Side-chain replacements in a minibinder against an Alteromonadales glycosyltransferase

Target glycosyltransferase, possibly a single domain: MIFLTVGTQLPFDRLIQCVDELCKNNPDLEVFGQIGHCEYKPKYFKYNDTLSIQEFNKLFLSADYVISHAGMGSILTALSNNKPILMMPREAKFNEHRNDHQLGTAKNFSEKNGCYVFNNLQELEKHYNNLLETESVVSKVNKYAPELTLSNLKAIVNSN

Starting binder, 63 residues: SERLDRTFYRMMGEMDEAFDEKFRELTEERGMSIDDALEILFEMYGRYMRAIIEELERIAAEQ

In silico complex, binder last:
């Protein structure tokens, strides 16, 4: 199951449409979305505009992957809970954000293990398919997997 | 409760805004590596999440 969140900022219809198309192309994929106040309404995945604290926590903790905007809150929450995160940066030219700070954020995270940046459906599908292979490989790689990157981030969060 | 949910989302939104600005400052203005910036932000995240939990517990005790 994938949990989609657009955060609490401006509407992000472009992300929602991209994920809806992913679900259309992958009928067995289960997505639940927190989509905020967007104009586009998904046709191929379940969603609510907002979630209760209990619903948010349940969906987030049970998810195999998170799809989100490239906001630091979503990134830190996903990494602190050992969730791979696929992120689309908000862009000012689409009236998704007041500025283009998320483009810089996405660039910084494009090489980070556990973080996967996409700007369109083709890139999203590529990362999704690679993550499916990684789950099979993760079963093999867990015999040899370096836990240092995720373990270090988890230890930093838990040290407080 | 609706008050708990509103408080959670308000504080999460405040965290998002503050941490986005801090991350930009650390990486763009100060030239810090992503790993060094994340170390700072994860420490701040732990403190802020604790503050959120404490506020929600305070509100729940009022109800």
């Amino acid at each position: 199951m994938i949990f989609l969140t657009v955060g609490t900022q401006l509407p992000f219809d472009r992300l929602i449409q991209c994920v809806d198309e992913l679900c259309k192309n992958n009928p067995d994929l289960e997505v639940f979305g927190q989509i905020g106040h967007c104009e586009y309404k998904p046709k191929y995945f379940k969603y609510n505009d907002t979630l209760s604290i209990q619903e948010f926590n349940k969906l987030f903790l049970s998810a195999d992957y998170v799809i989100s905007h490239a906001g630091m809150g979503s990134i830190l929450t996903a990494l602190s809970n050992n969730k791979p995160i696929l992120m689309m940066p908000r862009e000012a030219k689409f009236n998704e954000h007041r500025n283009d700070h998320q483009l810089g954020t996405a660039k910084n995270f494009s090489e980070k293990n556990g973080c996967y940046v996409f700007n369109n459906l083709q890139e999203l599908e590529k990362h999704y398919n690679n993550l499916l292979e990684t789950e099979s490989v993760v079963s093999k790689v867990n015999k040899y997997a370096p836990e240092l990157t995720l373990s270090n981030l988890k230890a930093i969060v838990n040290s407080n | 409760s609706e008050r708990l949910d509103r408080t959670f989302y308000r504080m999460m939104g405040e965290m998002d805004e503050a941490f986005d600005e801090k991350f930009r400052e650390l990486t763009e203005e100060r030239g810090m590596s992503i790993d060094d910036a994340l170390e700072i932000l994860f420490e701040m995240y732990g403190r802020y999440m604790r503050a959120i939990i404490e506020e929600l517990e305070r509100i729940a005790a009022e109800q």

The site on the target is largely helical. It includes nonpolar Ile53, Phe56, Met72, Leu76, Phe109, Leu153 and Ile156, along with polar Thr77, His101, Asn108 and Lys112. The binder meets it with two helices. All structures and binding effects here are computed, and would take experiments to confirm.

Q: What follows from changing aspartate 16 to isoleucine in the binder's first helix?

A: Binding is predicted to weaken. Asp16 hydrogen-bonds to the backbone of target Gly73, whereas Ile16 only grazes target Thr8, Gln9 and Gly73. Binder Met15 also loses contact with Gly73. A branched, nonpolar side chain may suit this polar spot poorly.

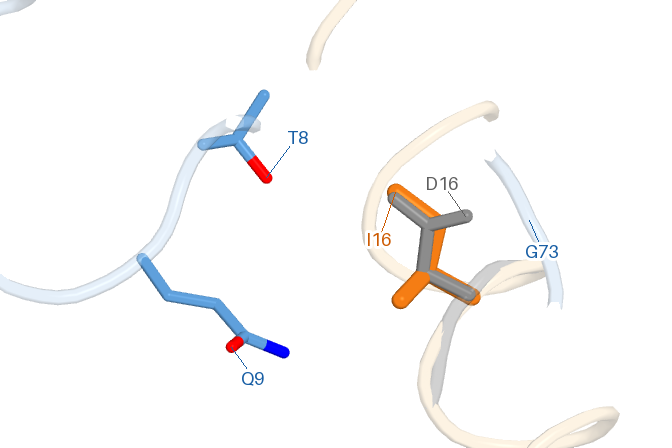
Aspartate 16 (old, gray) to isoleucine (new, orange), with target Thr8, Gln9 and Gly73 (blue). Here and below, any dashes link polar atoms that lie close in one sampled model; the description keeps to bonds found in a majority of the models.

Q: How does phenylalanine 19 to tyrosine, a turn further along, fare?

A: It is predicted to destabilize the complex. Phe19 rests on target Leu76; Tyr19 also reaches target Met72 and Gly73, while binder Met15 loses Gly73. The added hydroxyl may be costly to accommodate, despite the extra contacts.

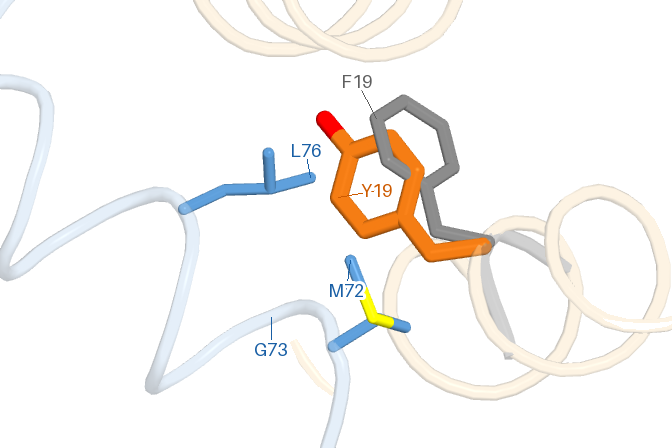
Phenylalanine 19 to tyrosine, with target Met72, Gly73 and Leu76.

Q: What does tyrosine 45 to aspartate do in the second helix?

A: It is predicted to weaken binding greatly. Tyr45 lies against target Leu76 and Thr77 and hydrogen-bonds to Thr77. Asp45 merely brushes target Ser80 and Pro146, and binder Phe23 and Phe42 lose some packing too. A short, charged group probably cannot replace a ring that covers nonpolar surface and positions a hydroxyl.

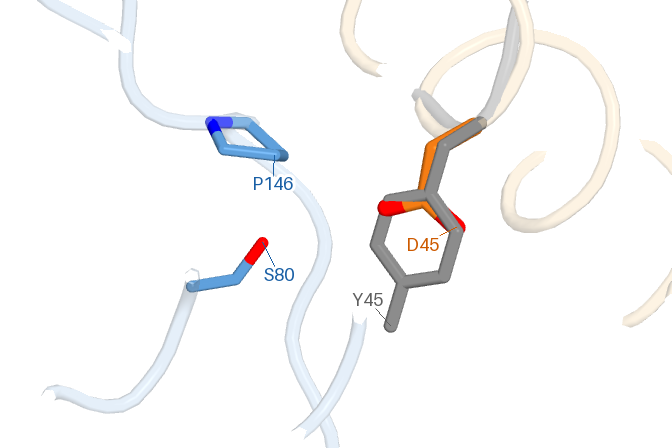
Tyrosine 45 to aspartate, with target Ser80 and Pro146.

Q: What about isoleucine 34 to leucine, early in the second helix?

A: This variant is predicted to stabilize the complex and becomes the running best. Ile34 contacts only target Asn108, while Leu34 adds target Phe109 and Lys112. Moving the branch farther from the backbone seems to fit the same nonpolar volume better against this patch.

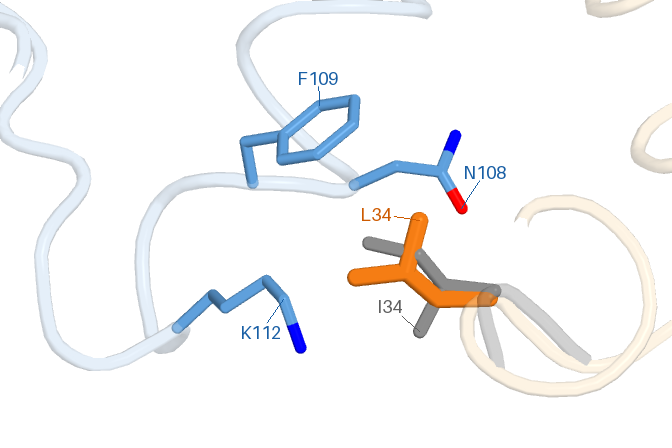
Isoleucine 34 to leucine, with target Asn108, Phe109 and Lys112.

Q: With Leu34 carried forward, what comes of arginine 50 to tryptophan in the second helix?

A: Predicted binding is about the same, so Arg50 stays. Both side chains lean on target Leu148, suggesting that arginine's hydrocarbon stem serves as well as a large ring.

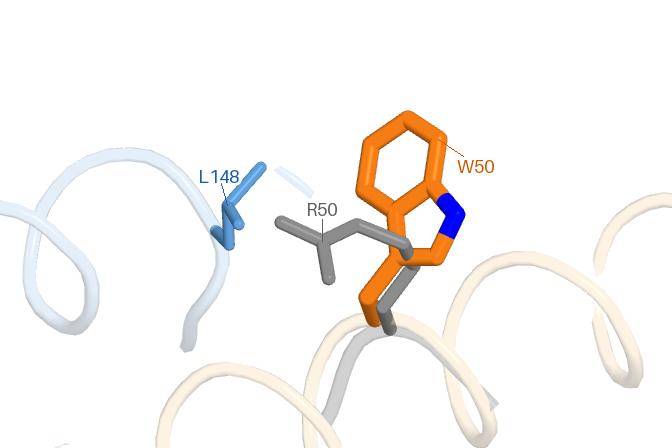
Arginine 50 to tryptophan, with target Leu148.

Q: How does the complex respond to threonine 27 to serine in the first helix?

A: Its predicted stability hardly changes, and Thr27 remains. Either residue only skims target Asn108, so the methyl group appears to matter little, although binder Met49 loses contact with target Leu153.

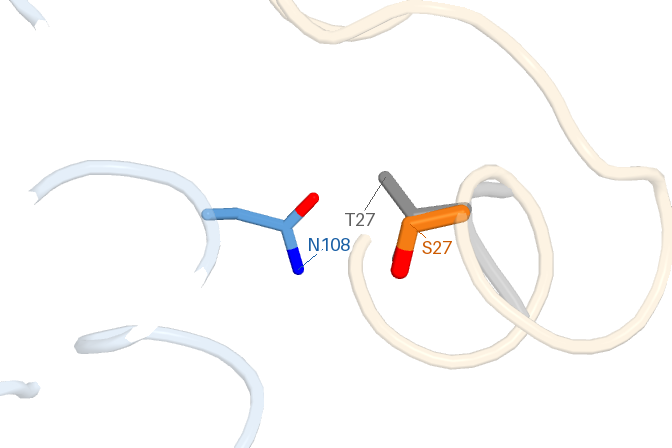
Threonine 27 to serine, with target Asn108.

Q: What is the effect of phenylalanine 42 to proline, within the second helix?

A: The replacement is predicted to destabilize the complex. Phe42 touches target Leu76, Leu79 and Val141; Pro42 keeps only Val141, and binder Ile53 loses target Leu148. Lost packing may contribute, as may proline's inability to donate a helical backbone hydrogen bond.

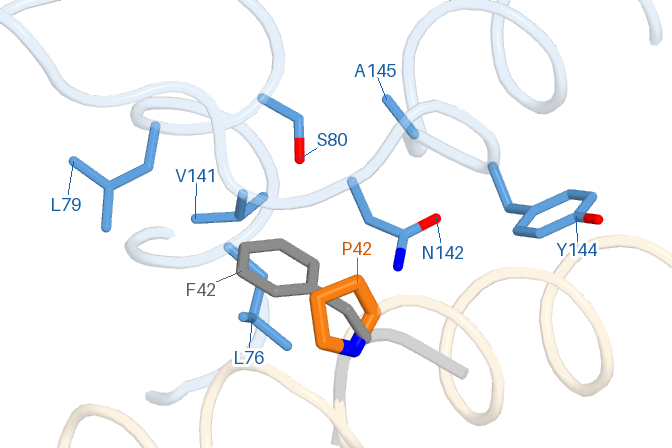
Phenylalanine 42 to proline, with target residues including Leu76, Leu79 and Val141.

Q: Back in the first helix, how does aspartate 16 to lysine compare?

A: Binding is predicted to stay about level, and Asp16 is retained. Lys16 gives up the hydrogen bond to target Gly73 and just brushes target Thr8, while binder Thr27 and Leu56 gain packing on target Asn108 and Ile156, respectively. The bond thus seems dispensable, and isoleucine's penalty may reflect its shape or nonpolar character.

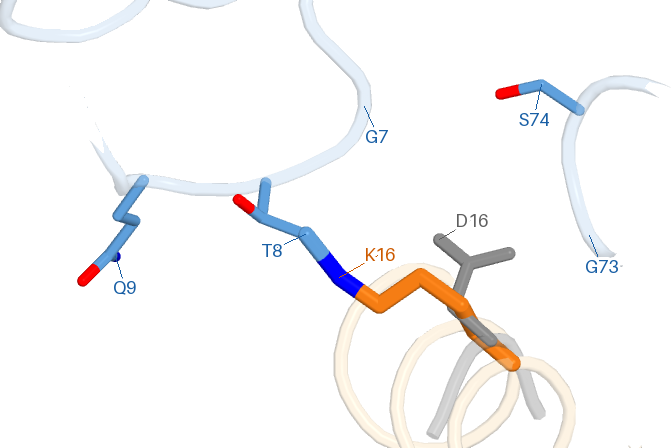
Aspartate 16 to lysine, with target residues including Thr8 and Gly73.

Q: What happens with glutamate 57 to proline, late in the second helix?

A: It is predicted to weaken binding. Glu57 lies against target Ile156, whereas Pro57 has no lasting target contact. New packing by binder Leu4 and Tyr9 apparently cannot offset that loss or a possible distortion of the helix.

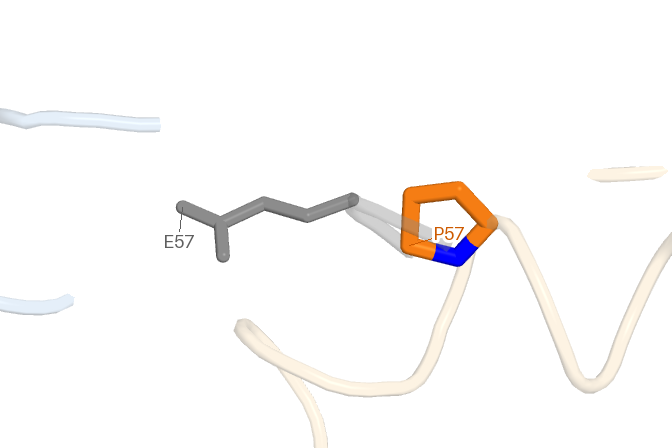
Glutamate 57 to proline, with no target residue near enough to draw.

Q: How does phenylalanine 42 to glutamine turn out?

A: Little change in stability is predicted, so Phe42 stays. Gln42 trades the ring's nonpolar contacts for packing against target Asn142 and a hydrogen bond to its backbone. Since the ring is replaceable, proline's penalty may come from backbone strain or from offering no such substitute.

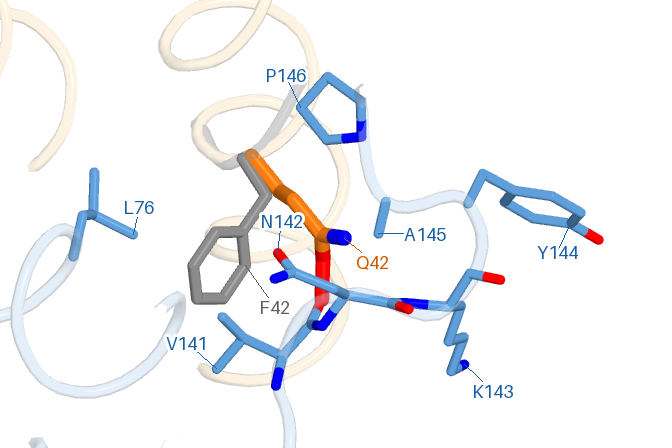
Phenylalanine 42 to glutamine, with target residues including Leu76, Val141 and Asn142.

Q: What results from methionine 49 to alanine in the second helix?

A: The variant is predicted to destabilize the complex. Met49 reaches target Leu153; Ala49 instead touches target Leu148, which binder Arg50 no longer contacts. A methyl group is probably too short to fill this nonpolar space.

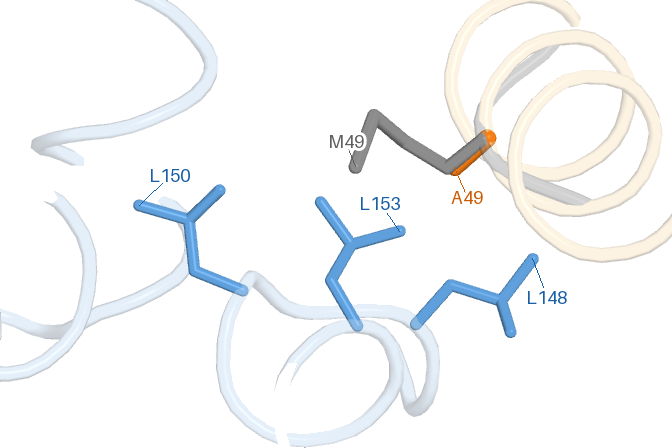
Methionine 49 to alanine, with target Leu148, Leu150 and Leu153.

Q: And phenylalanine 19 to leucine, in the first helix?

A: This is predicted to strengthen binding, giving a new running best. Leu19 sits on target Leu76 just as Phe19 does. Elsewhere, binder Asp16 loses its hydrogen bond and binder Leu41 and Met49 lose packing, so the contacts do not explain the gain. Taken with the tyrosine variant, it suggests that a smaller nonpolar residue fits more comfortably.

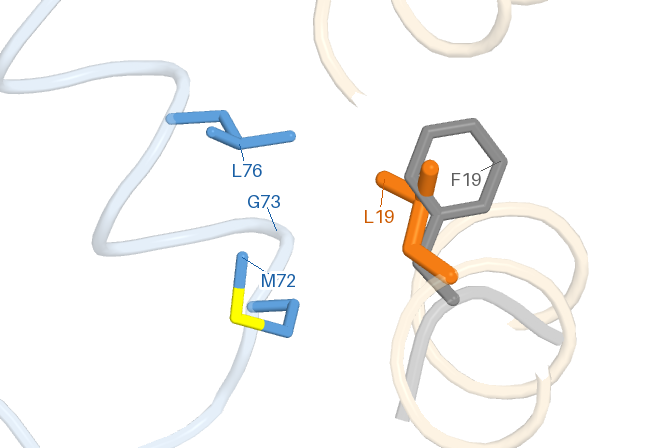
Phenylalanine 19 to leucine, with target Met72, Gly73 and Leu76.

Q: With Leu19 and Leu34 in place, what does arginine 24 to glutamate do in the first helix?

A: Predicted binding is essentially unchanged, and Arg24 is kept. Both residues contact target His101, and Glu24 adds a hydrogen bond to it. The sign of the charge seems unimportant here.

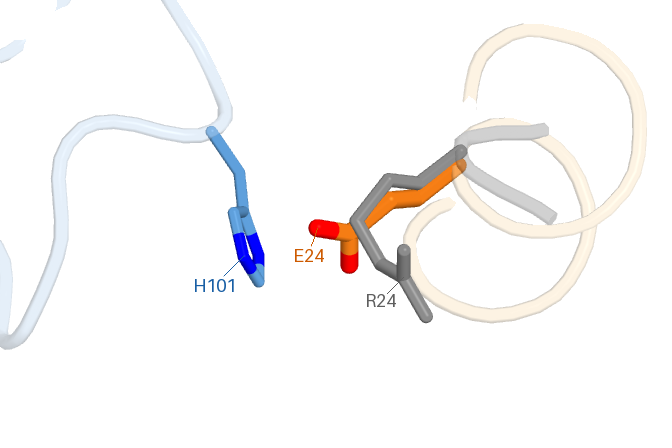
Arginine 24 to glutamate, with target His101.

Q: How does isoleucine 53 to valine fare in the binder's second helix?

A: The complex is predicted to be about as stable, so isoleucine stays. The shorter valine keeps target Leu153 and Ile156 but lets go of target Leu148, a contact that appears expendable.

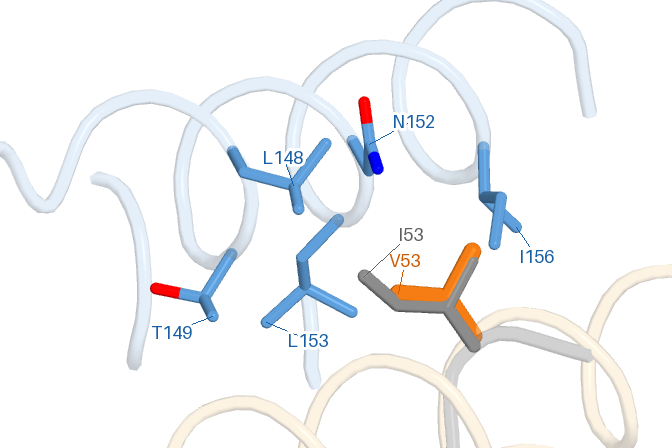
Isoleucine 53 to valine, with target residues including Leu148, Leu153 and Ile156.

Q: What about isoleucine 53 to leucine at that same position?

A: Predicted binding holds roughly steady, and the running best stands. Leucine keeps target Leu153 and exchanges target Leu148 and Ile156 for Lys154. All three aliphatic residues reach Leu153, which may be why they perform alike.

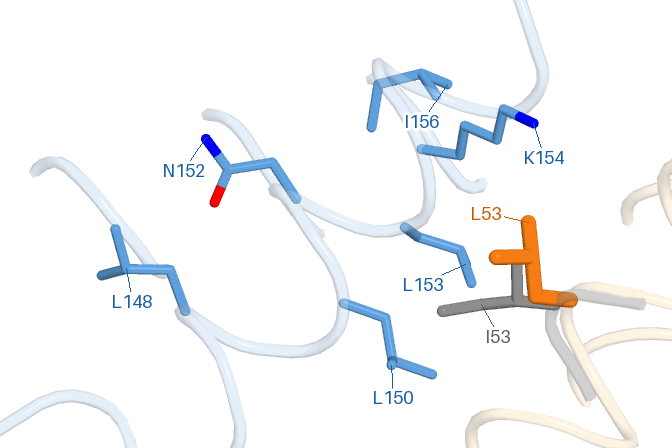
Isoleucine 53 to leucine, with target residues including Leu153 and Lys154.

Q: What follows from glutamate 39 to proline in the second helix?

A: No clear shift in stability is predicted, and Glu39 remains. Both residues rest against target Tyr144, though binder Leu34 loses target Asn108. Proline may be easier to accommodate here, nearer the start of the helix and with the local contact preserved.

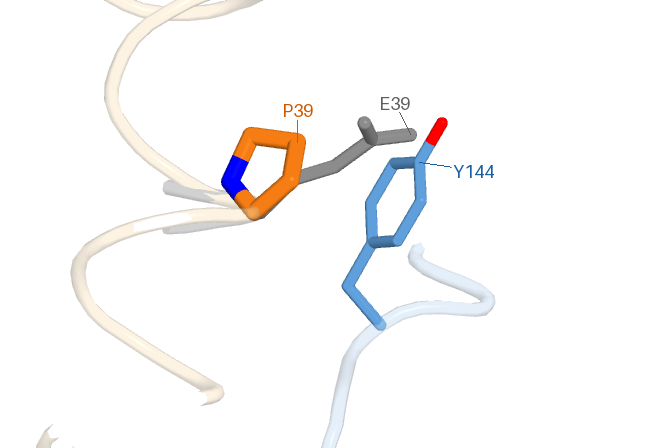
Glutamate 39 to proline, with target Tyr144.

Q: What does glutamate 21 to serine bring to the first helix?

A: It leaves predicted binding much as it is and is not carried forward. Glu21 only grazes target His101, and Ser21 makes no persistent target contact, consistent with a peripheral position.

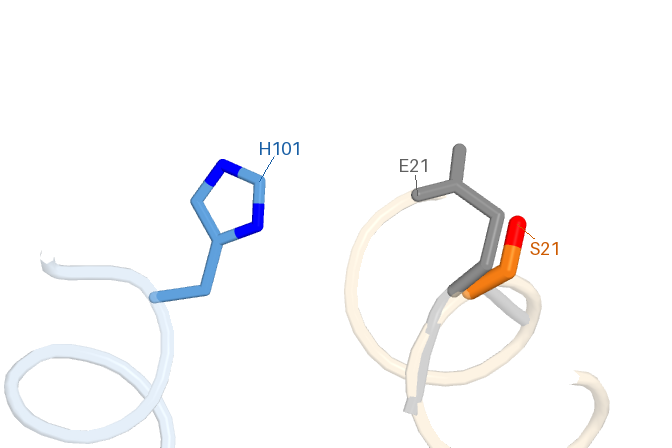
Glutamate 21 to serine, with target His101.

Q: How does leucine 38 to isoleucine, in the second helix, compare?

A: It is predicted to weaken binding. Leu38 contacts target Phe109 and Lys112, but Ile38 keeps only Phe109. Despite some gains elsewhere, binder Tyr45 loses target Pro146 and binder Ile53 loses target Leu148. As at position 34, branching next to the backbone seems to limit reach.

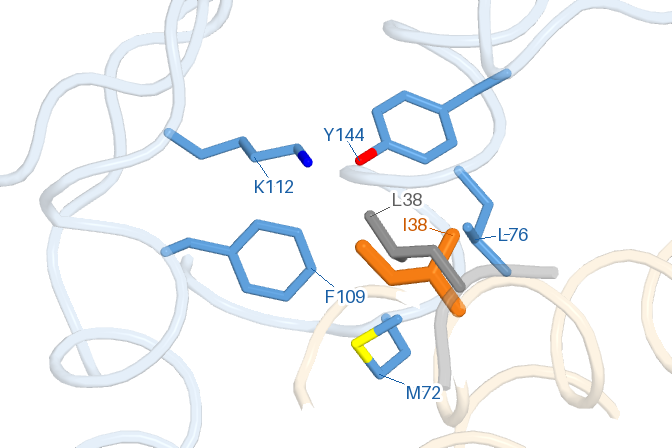
Leucine 38 to isoleucine, with target residues including Phe109 and Lys112.

The best design overall combines isoleucine 34 to leucine with phenylalanine 19 to leucine. It is predicted to bind far more strongly than the start, with a confidently modelled interface.

Its sequence: SERLDRTFYRMMGEMDEALDEKFRELTEERGMSLDDALEILFEMYGRYMRAIIEELERIAAEQ

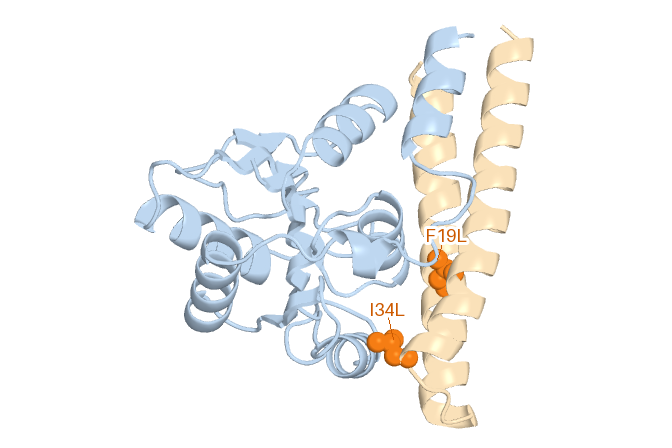
The final complex, with the target pale blue, the binder pale orange, and the replaced side chains, Leu19 and Leu34, as orange spheres.

For this target, the predictions favor well-fitted nonpolar side chains: leucine over an aromatic ring at binder position 19, against target Leu76, and leucine over isoleucine at 34 and 38, against target Phe109 and Lys112. They also favor keeping binder Tyr45, whose ring and hydroxyl engage target Leu76 and Thr77, and a long side chain such as methionine at 49. Binder Phe8 and Phe23 supply further packing, Asp5, Tyr9 and Asp20 supply hydrogen bonds, and Asp35 forms a salt bridge with target Lys112, although no variant tests these.

Binder positions 21, 24, 27, 39 and 50 accept the replacements tried, 53 accepts valine or leucine, and 42 accepts either a ring or hydrogen-bonding glutamine. The predictions argue against isoleucine at 16, proline at 42 or 57, alanine at 49 and, most strongly, a short, charged aspartate in place of Tyr45.